# Editing an antibody Fv against SdhE

The target is FAD assembly factor SdhE from Cardiobacteriaceae.

Target sequence: MNPRLAWLSRRGIKELDIVLQSYLQDDYADAPPAEQQAFASLLEYQDPDILDRLFHGVEDSNAQIAALVVRLRGR

Starting Fv, with VH and VL each numbered sequentially: VH: QVELVQSGAEVKKPGESLKISCKGSGYTSTNYIIGWVRQAPGKGLEWMGEINFASGDTEYSPSFQGQVTISADKSISTAYLQWSSLKASDTAMYYCARFNLAYNALAYWGQGTLVTVSS VL: DIALTQPASVSGSPGQSITISCTGTSSDVGGFSYVSWYQQHPGKAPKLMIYEDSKRPSGVSNRFSGSKSGNTASLTISGLQAEDEADYYCSSSSGTIFYEVFGGGTKLTVL

Folding the sequences together gives this model.
């Protein structure tokens, strides 16, 4: 477990914490290096920017982050 | 590119206070982790502690807990290391460094701040 | 707490391979987690060479390789060059709280 990723995945916002922490727990370790870096970069965004991409339809200009966000968006 | 620029060298006397800085640039995010590393003259690297800019939370090495204060000003992308009362044994080079979170390792380093404490 | 022991110095000739060891000591072997390696030239900040035992950051030469077996990590430099002369530090996290521990450092001399 990467403890600093876990530290930054705790945003104190229920909908972010569910998505970010479940990805870190279930998917991150098996993800390709480019996707791992995209997740790490997404965690460095401010909460409103993450919310916008996950829940409000905003597309990220970074192709790797945009692809990750598609995977993170819930069905 | 990520850059960390530290404040200039300091010459101080024992008992004086000091606050040194580490300013980041080349990134738009404020939610990253900055660590401080000490290197006494001719000696190895020592991890002092780190700060999470998102929360303001700090983690300290047991050797440095209570000896220094790590803080940040998120609005200017700057981390600080400060002493309330310097000792001659605080003479060292002090580096700040930023974690690459995917690496879980210190990927980006400042140039260092030399602190000399002598009577 | 974990302590990381490195040899004080190693040396090699240009073109050779050398290996620097980093051994976790005491009953805290179970806390010997992922190891990173840093290179430091005189008067310069350290540079990350290896993370997660064996992975290279972007821009680091494949002449640098890392491995770990049991409680010993190794940094191997192949095709040794004059600019490889530097101090090398391993680091790892504490087993109980997340902070870094550095080894004592190894001075590499290229003869």
């Amino acid at each position: 477990m990467n403890p600093r990723l876990a530290w930054l995945s705790r945003r104190g916002i229920k909908e972010l914490d569910i998505v970010l922490q479940s990805y870190l727990q279930d998917d991150y370790a098996d993800a390709p290096p480019a996707e791992q870096q995209a997740f790490a970069s997404l965690l460095e965004y401010q909460d409103p920017d993450i919310l916008d991409r996950l829940f409000h339809g905003v597309e990220d200009s970074n192709a790797q982050i945009a692809a990750l966000v598609v995977r993170l968006r819930g069905r | 590119q990520v850059e960390l620029v530290q404040s200039g060298a300091e010459v101080k006397k024992p008992g004086e206070s000091l606050k040194i800085s580490c300013k980041g640039s080349g990134y738009t995010s404020t939610n990253y982790i900055i660590g401080w590393v000490r290197q006494a003259p001719g000696k190895g690297l020592e991890w002092m502690g780190e700060i999470n800019f998102a929360s303001g939370d700090t983690e300290y090495s047991p050797s440095f807990q209570g000896q220094v204060t790590i803080s940040a000003d998120k609005s200017i992308s700057t981390a600080y290391l400060q002493w309330s009362s310097l000792k001659a044994s605080d003479t060292a080079m002090y580096y700040c460094a930023r974690f690459n979170l995917a690496y879980n390792a210190l990927a980006y380093w400042g140039q260092g701040t030399l602190v000399t404490v002598s009577s | 707490d974990i302590a990381l022991t490195q040899p004080a110095s190693v040396s090699g000739s240009p073109g050779q391979s050398i290996t620097i060891s980093c051994t976790g000591t005491s009953s805290d072997v179970g806390g010997f987690s992922y190891v990173s390696w840093y290179q430091q030239h005189p008067g310069k900040a350290p540079k990350l060479m290896i993370y997660e035992d064996s992975k290279r950051p972007s821009g680091v030469s494949n002449r640098f390789s890392g491995s770990k077996s049991g409680n010993t990590a190794s940094l191997t430099i192949s095709g040794l060059q004059a600019e490889d002369e530097a101090d090398y530090y391993c680091s790892s996290s504490s087993g109980t709280i997340f902070y870094e521990v550095f080894g004592g450092g190894t001075k590499l001399t290229v003869l």

All structures and effects on binding described here are computed, not measured.

## VH N52Q/N100F and VL Y99L

VH N52Q/N100F with VL Y99L is predicted to weaken binding greatly. In the starting design, VH N52 in CDR-H2 lies against target W7, and VH N100 in CDR-H3 hydrogen bonds to target Q37, while VL Y99 has no stable contact. Phenylalanine cannot make that bond, and the longer glutamine may crowd the tryptophan, but the mutant cannot be placed reliably enough to tell. The starting design is kept.

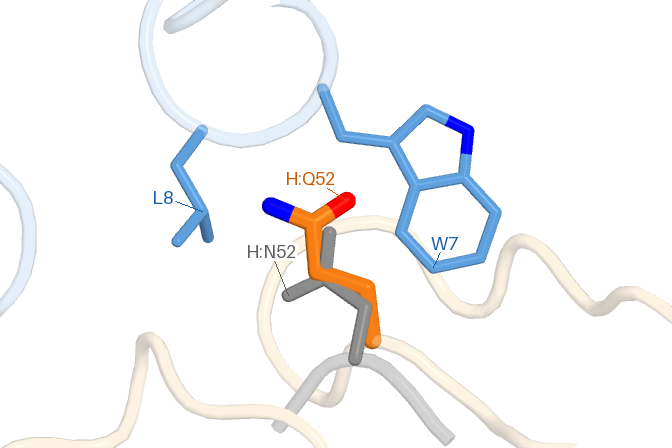
VH N52Q near target W7 and L8, with the old side chain gray, the new one orange and target residues blue. Dashes in these pictures mark polar contacts in a single prediction; the description keeps to bonds found in a majority of the models.

## VH N52M/F99D and VL F98V

With VH N52M/F99D and VL F98V, the modelled interaction gets much weaker. VH N52 originally meets target W7, VH F99 rests on target R4, and VL F98 in CDR-L3 covers target P3, R4 and W7. The mutant has no dependable binding geometry, but removing both aromatic rings plausibly leaves this stretch of helix poorly covered.

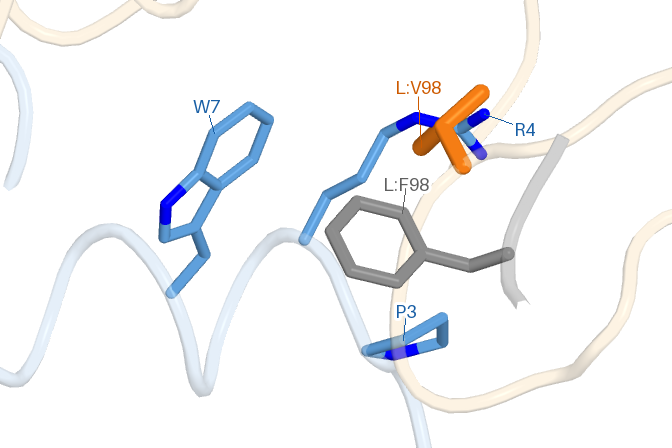
VL F98V superimposed on the earlier design's pose, beside target P3, R4 and W7.

## VH Y32W/N100D/L101V

VH Y32W/N100D/L101V is predicted to weaken binding sharply. Before the edits, VH Y32 grazes target E44, VH N100 bonds to target Q37, and VH L101 contacts target L8 while its backbone bonds to target N2. Valine may fall short of the target leucine, and aspartate adds a charge that is costly to bury. Both ideas are tentative because the mutant's placement is uncertain.

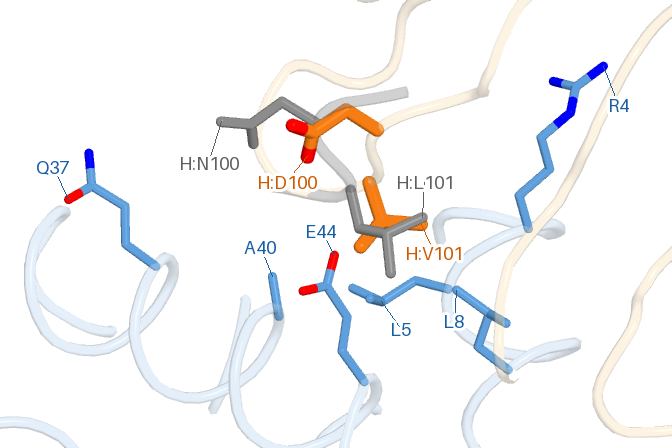
VH N100D/L101V with target R4, L5, L8, Q37, A40 and E44.

## VH A102E and VL F98D/Y99Q

Combining VH A102E with VL F98D/Y99Q makes the modelled interaction far weaker. The small VH A102 sits against target Q37, and VL F98 supplies a nonpolar surface for target P3, R4 and W7. Both become acids, and no convincing complex emerges. Carboxylates probably suit these close contacts poorly, even with an arginine nearby.

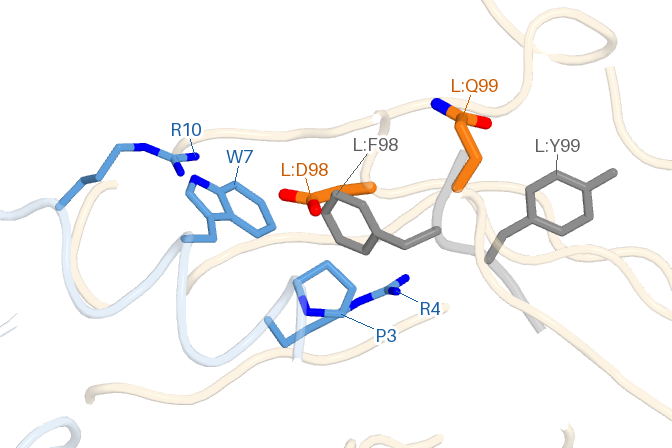
VL F98D/Y99Q beside target P3, R4, W7 and R10.

## VH D57T/L101H

For VH D57T/L101H, the prediction is much weaker binding. The edits affect the contact of VH D57 with target W7 and that of VH L101 with target L8. A rigid, polar histidine may be a poor partner for the target leucine, although the mutant's position is unresolved and either edit could be responsible.

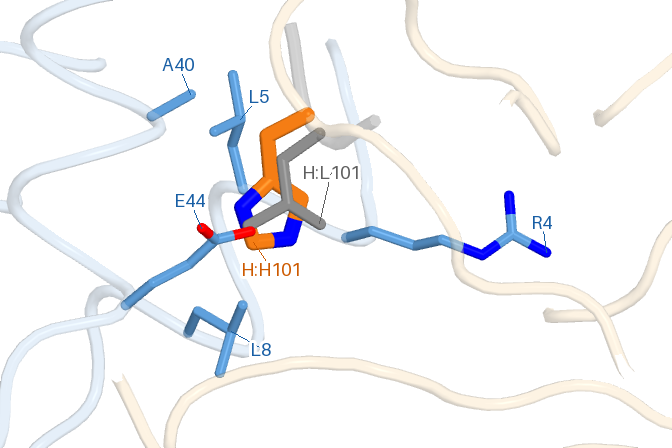
VH L101H overlaid on the earlier design's pose, among target R4, L5, L8, A40 and E44.

## VH I33Y and VL E100T

VH I33Y with VL E100T greatly weakens the modelled interaction. VH I33 in CDR-H1 nestles among target R4, W7 and L8, and VL E100 forms a salt bridge with target R4. Tyrosine may be too large for that space, and threonine has no charge to offer the arginine. The model settles on no trustworthy arrangement.

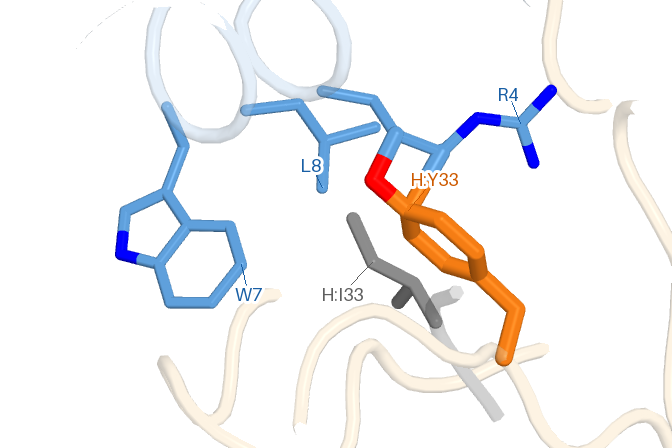
VH I33Y beside target R4, W7 and L8.

## VH Y32L/R98S

VH Y32L/R98S is predicted to weaken binding. Both original residues face target E44, VH Y32 brushing it and VH R98 forming a salt bridge. The mutant's orientation is uncertain, but loss of the charge pair is a reasonable explanation. The starting Fv remains the best design so far.

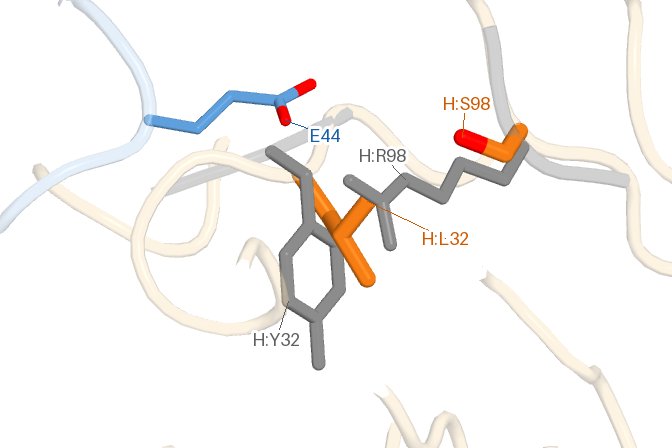
VH Y32L/R98S laid over the earlier design's pose, near target E44.

## VH D57E and VL G95T/F98I

VH D57E with VL G95T/F98I is predicted to strengthen binding. Glutamate at VH 57 stays against target W7 and adds a hydrogen bond to it, presumably through its longer reach. VL I98 preserves the contacts with target P3, R4 and W7, so a ring is not essential there. VL T95 now grazes target M1 and P3, and the unedited VH L101 gains contact with target R4. The contributions cannot be separated, and all three edits are carried forward.

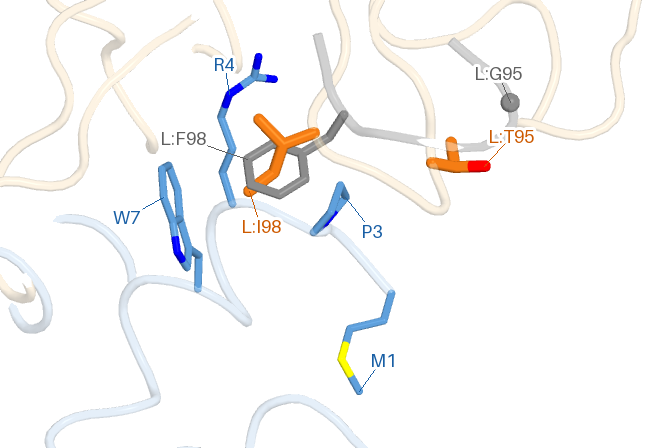
VL G95T/F98I with target M1, P3, R4 and W7.

## VH S29H/N104I and VL T96E

On adding VH S29H/N104I and VL T96E, the modelled interaction gets stronger. In CDR-H1, VH 29 gives up a hydrogen bond to the backbone of target E44, but histidine spans both target E44 and Y45. VH 104 in CDR-H3 exchanges a hydrogen bond to target N2 for simple packing. VL 96 still only skims target P3, while VL Y34 gains contact with target M1. Broader surface contact may outweigh the lost bonds. This mutant becomes the best design so far.

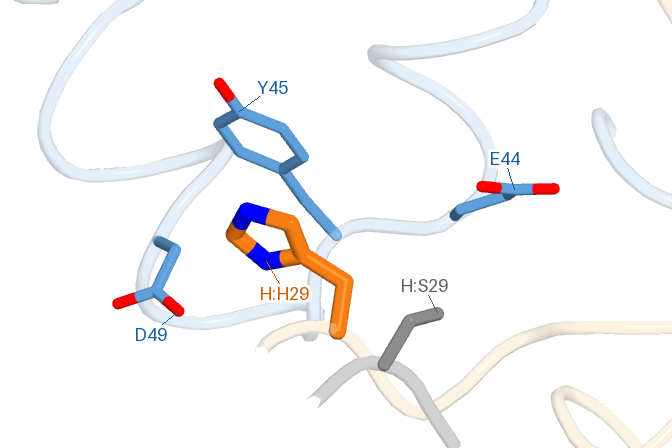
VH S29H near target E44, Y45 and D49.

## VH H29S and VL V29G

VH H29S with VL V29G weakens predicted binding. Serine recovers its bond to the backbone of target E44 but loses target Y45, and the neighboring VH T30 loses its backbone hydrogen bond with target E44. This suggests that histidine helps seat the loop. VL 29 has no stable target contact in either form, though glycine could loosen CDR-L1. Neither edit is kept.

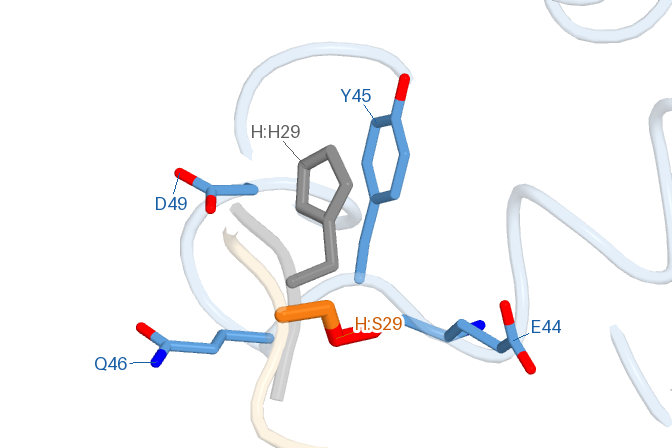
VH H29S near target E44, Y45, Q46 and D49.

## VH L101H and VL T95W/E96V

With VH L101H and VL T95W/E96V, the modelled interaction becomes far weaker. In the best design so far, VH L101 sits in a largely nonpolar patch formed by target R4, L5, L8, A40 and L43, whereas the two VL residues touch the target only lightly. No reliable complex is obtained, as with the earlier VH L101H mutant. The repetition casts suspicion on histidine, although it is never tested alone.

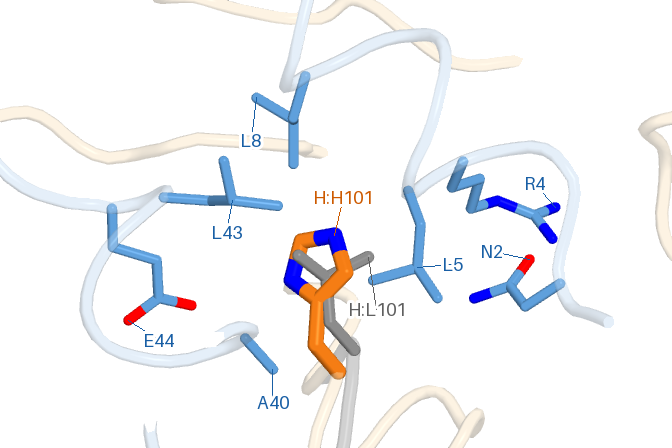
VH L101H superimposed on the earlier design's pose, with target residues including R4, L5, L8, A40 and L43.

## VH N31Y/E50F

VH N31Y/E50F is predicted to weaken binding severely. VH N31 hydrogen bonds to the backbone at target E44 and Y45, while VH E50 forms a salt bridge with target R4 and touches target W7. Bulky rings probably disrupt these polar pairings, and phenylalanine cannot balance the arginine's charge. How the mutant would sit remains unclear.

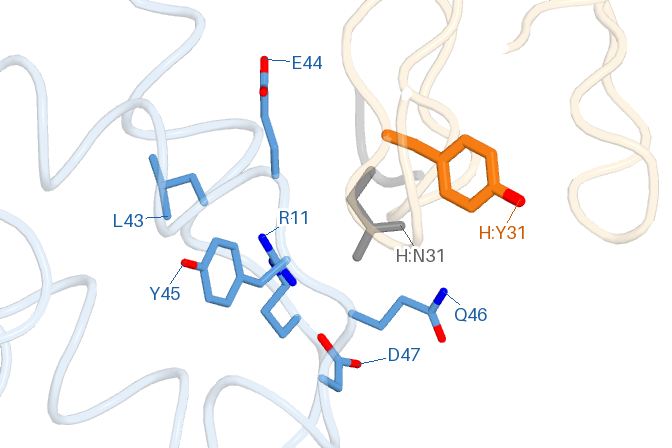
VH N31Y overlaid on the earlier design's pose, near target R11 and L43 through D47.

## VH T30E and VL I97F/I98Y

VH T30E with VL I97F/I98Y makes the modelled interaction much weaker. Beforehand, VH T30 bonds backbone to backbone with target E44, VL I97 brushes target P3, and VL I98 fits against target P3, R4 and W7. The new glutamate may repel target E44, and adjacent aromatic rings may crowd CDR-L3, but the predicted complex is too uncertain to confirm either.

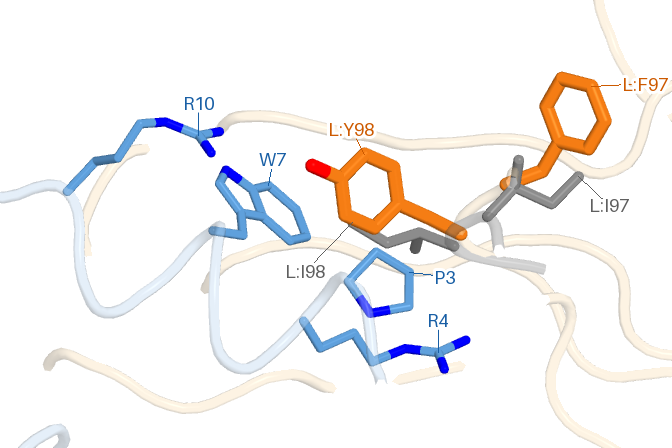
VL I97F/I98Y beside target P3, R4, W7 and R10.

## VH T58A/I104D

VH T58A/I104D strengthens the modelled interaction. Where VH I104 leaned on target N2, aspartate forms a salt bridge with target R4, joining VH E50 and VL E100 around that arginine. VH 58 remains at the fringe of target W7. In exchange, VH L101 loses contact with target R4 and A40, and VL Y34 loses a hydrogen bond to the backbone of target M1. The new charge pair probably outweighs these losses, though VH T58A may contribute. Both edits are carried forward.

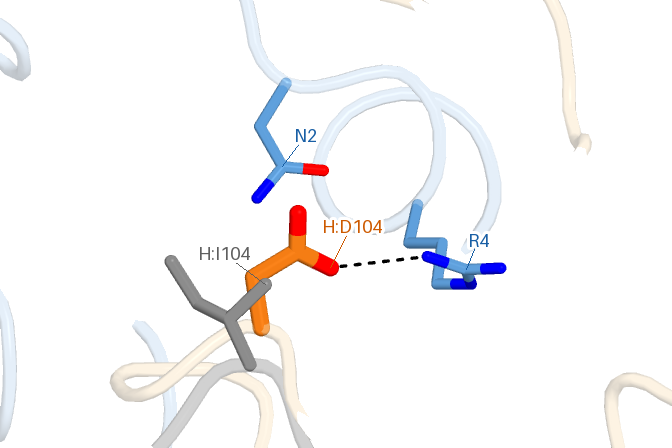
VH I104D with target N2 and R4.

## VH H29S/F99Y and VL T95G

VH H29S/F99Y with VL T95G is predicted to weaken binding. VH S29 only grazes target E44 and no longer reaches target Y45, while VL 95 keeps its faint contacts. Yet hydrogen bonds are gained: VH Y99 and the backbone of VL Y99 bond to target R4, and the backbone of VH L101 bonds to target N2. The contacts thus explain the result poorly, although losing the histidine again accompanies a setback. The edits are discarded.

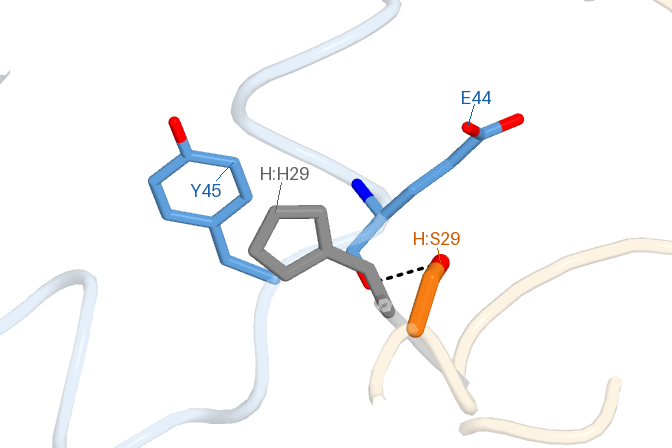
VH H29S beside target E44 and Y45.

## VH R98G/A102L and VL Y99E

With VH R98G/A102L and VL Y99E, predicted binding weakens greatly. Glycine removes the salt bridge to target E44 and may make the base of CDR-H3 more flexible. VH L102 reaches target A40 as well as Q37, and VL 99 stays marginal to target R4. The lost bridge is the likeliest cause, consistent with the earlier mutant containing VH R98S.

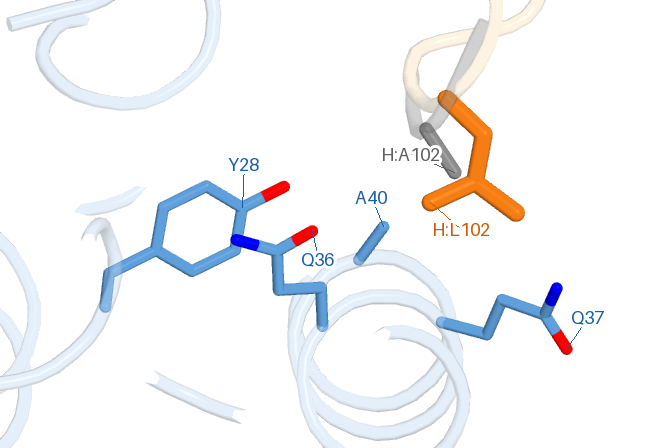
VH A102L among target Y28, Q36, Q37 and A40.

## VH E57F and VL E96I/I98L

VH E57F with VL E96I/I98L leaves the modelled interaction far weaker. Phenylalanine at VH 57 loses the hydrogen bond to target W7 and hardly meets its ring. VL L98 contacts the same target residues as isoleucine, VL 96 still skims target P3, and VH L101 gains a backbone bond to target N2. The loss at the tryptophan is therefore the most plausible cause. These edits are not kept.

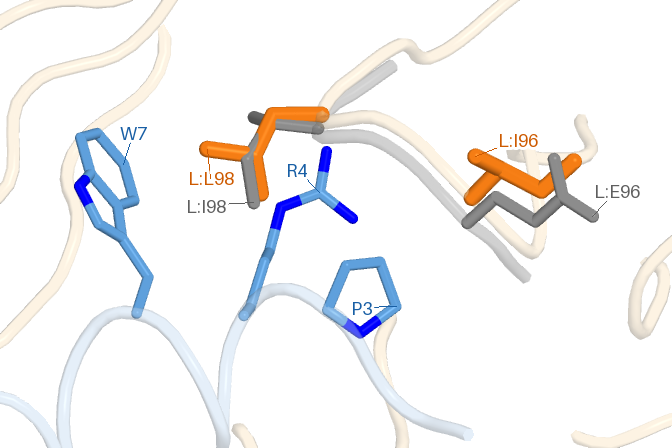
VL E96I/I98L with target P3, R4 and W7.

## The final design

The best design overall carries VH S29H/D57E/T58A/N104D and VL G95T/T96E/F98I. It is predicted to bind much more strongly than the starting Fv, with moderate confidence in the modelled interface.

Final sequence: VH: QVELVQSGAEVKKPGESLKISCKGSGYTHTNYIIGWVRQAPGKGLEWMGEINFASGEAEYSPSFQGQVTISADKSISTAYLQWSSLKASDTAMYYCARFNLAYDALAYWGQGTLVTVSS VL: DIALTQPASVSGSPGQSITISCTGTSSDVGGFSYVSWYQQHPGKAPKLMIYEDSKRPSGVSNRFSGSKSGNTASLTISGLQAEDEADYYCSSSSTEIIYEVFGGGTKLTVL

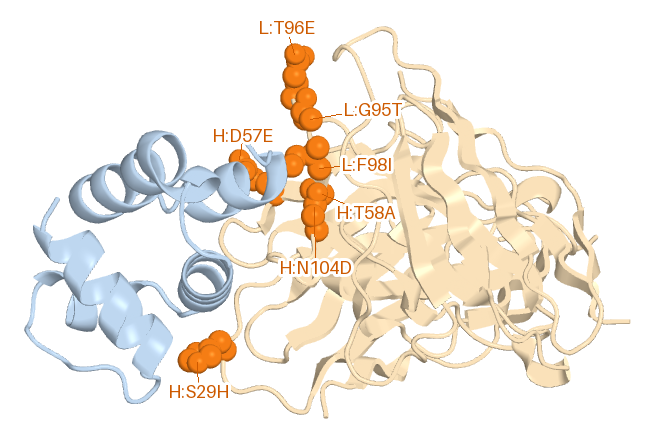
The final complex, with the target pale blue, the Fv pale orange and side chains that differ from the start as orange spheres.

## What SdhE wants from a binder

Because every mutant combines edits, preferences at single positions are inferences. The predictions favor surrounding target R4 with acids at VH 50, VH 104 and VL 100, with VH F99 alongside. For the neighboring target W7 and L8, they favor aliphatic side chains at VH I33, VH L101 and VL I98, together with hydrogen bonds to the tryptophan from VH E57 and VH N52.

At target E44 and Y45, they favor arginine at VH 98 for the salt bridge, histidine at VH 29 for broad contact, and intact hydrogen bonds from VH T30 and N31 to the target backbone.

They disfavor removing the charge partners of target R4 or E44, placing aromatic rings at VH 31, 33, 50 or 57, and putting smaller or polar residues at VH 101 or VL 98.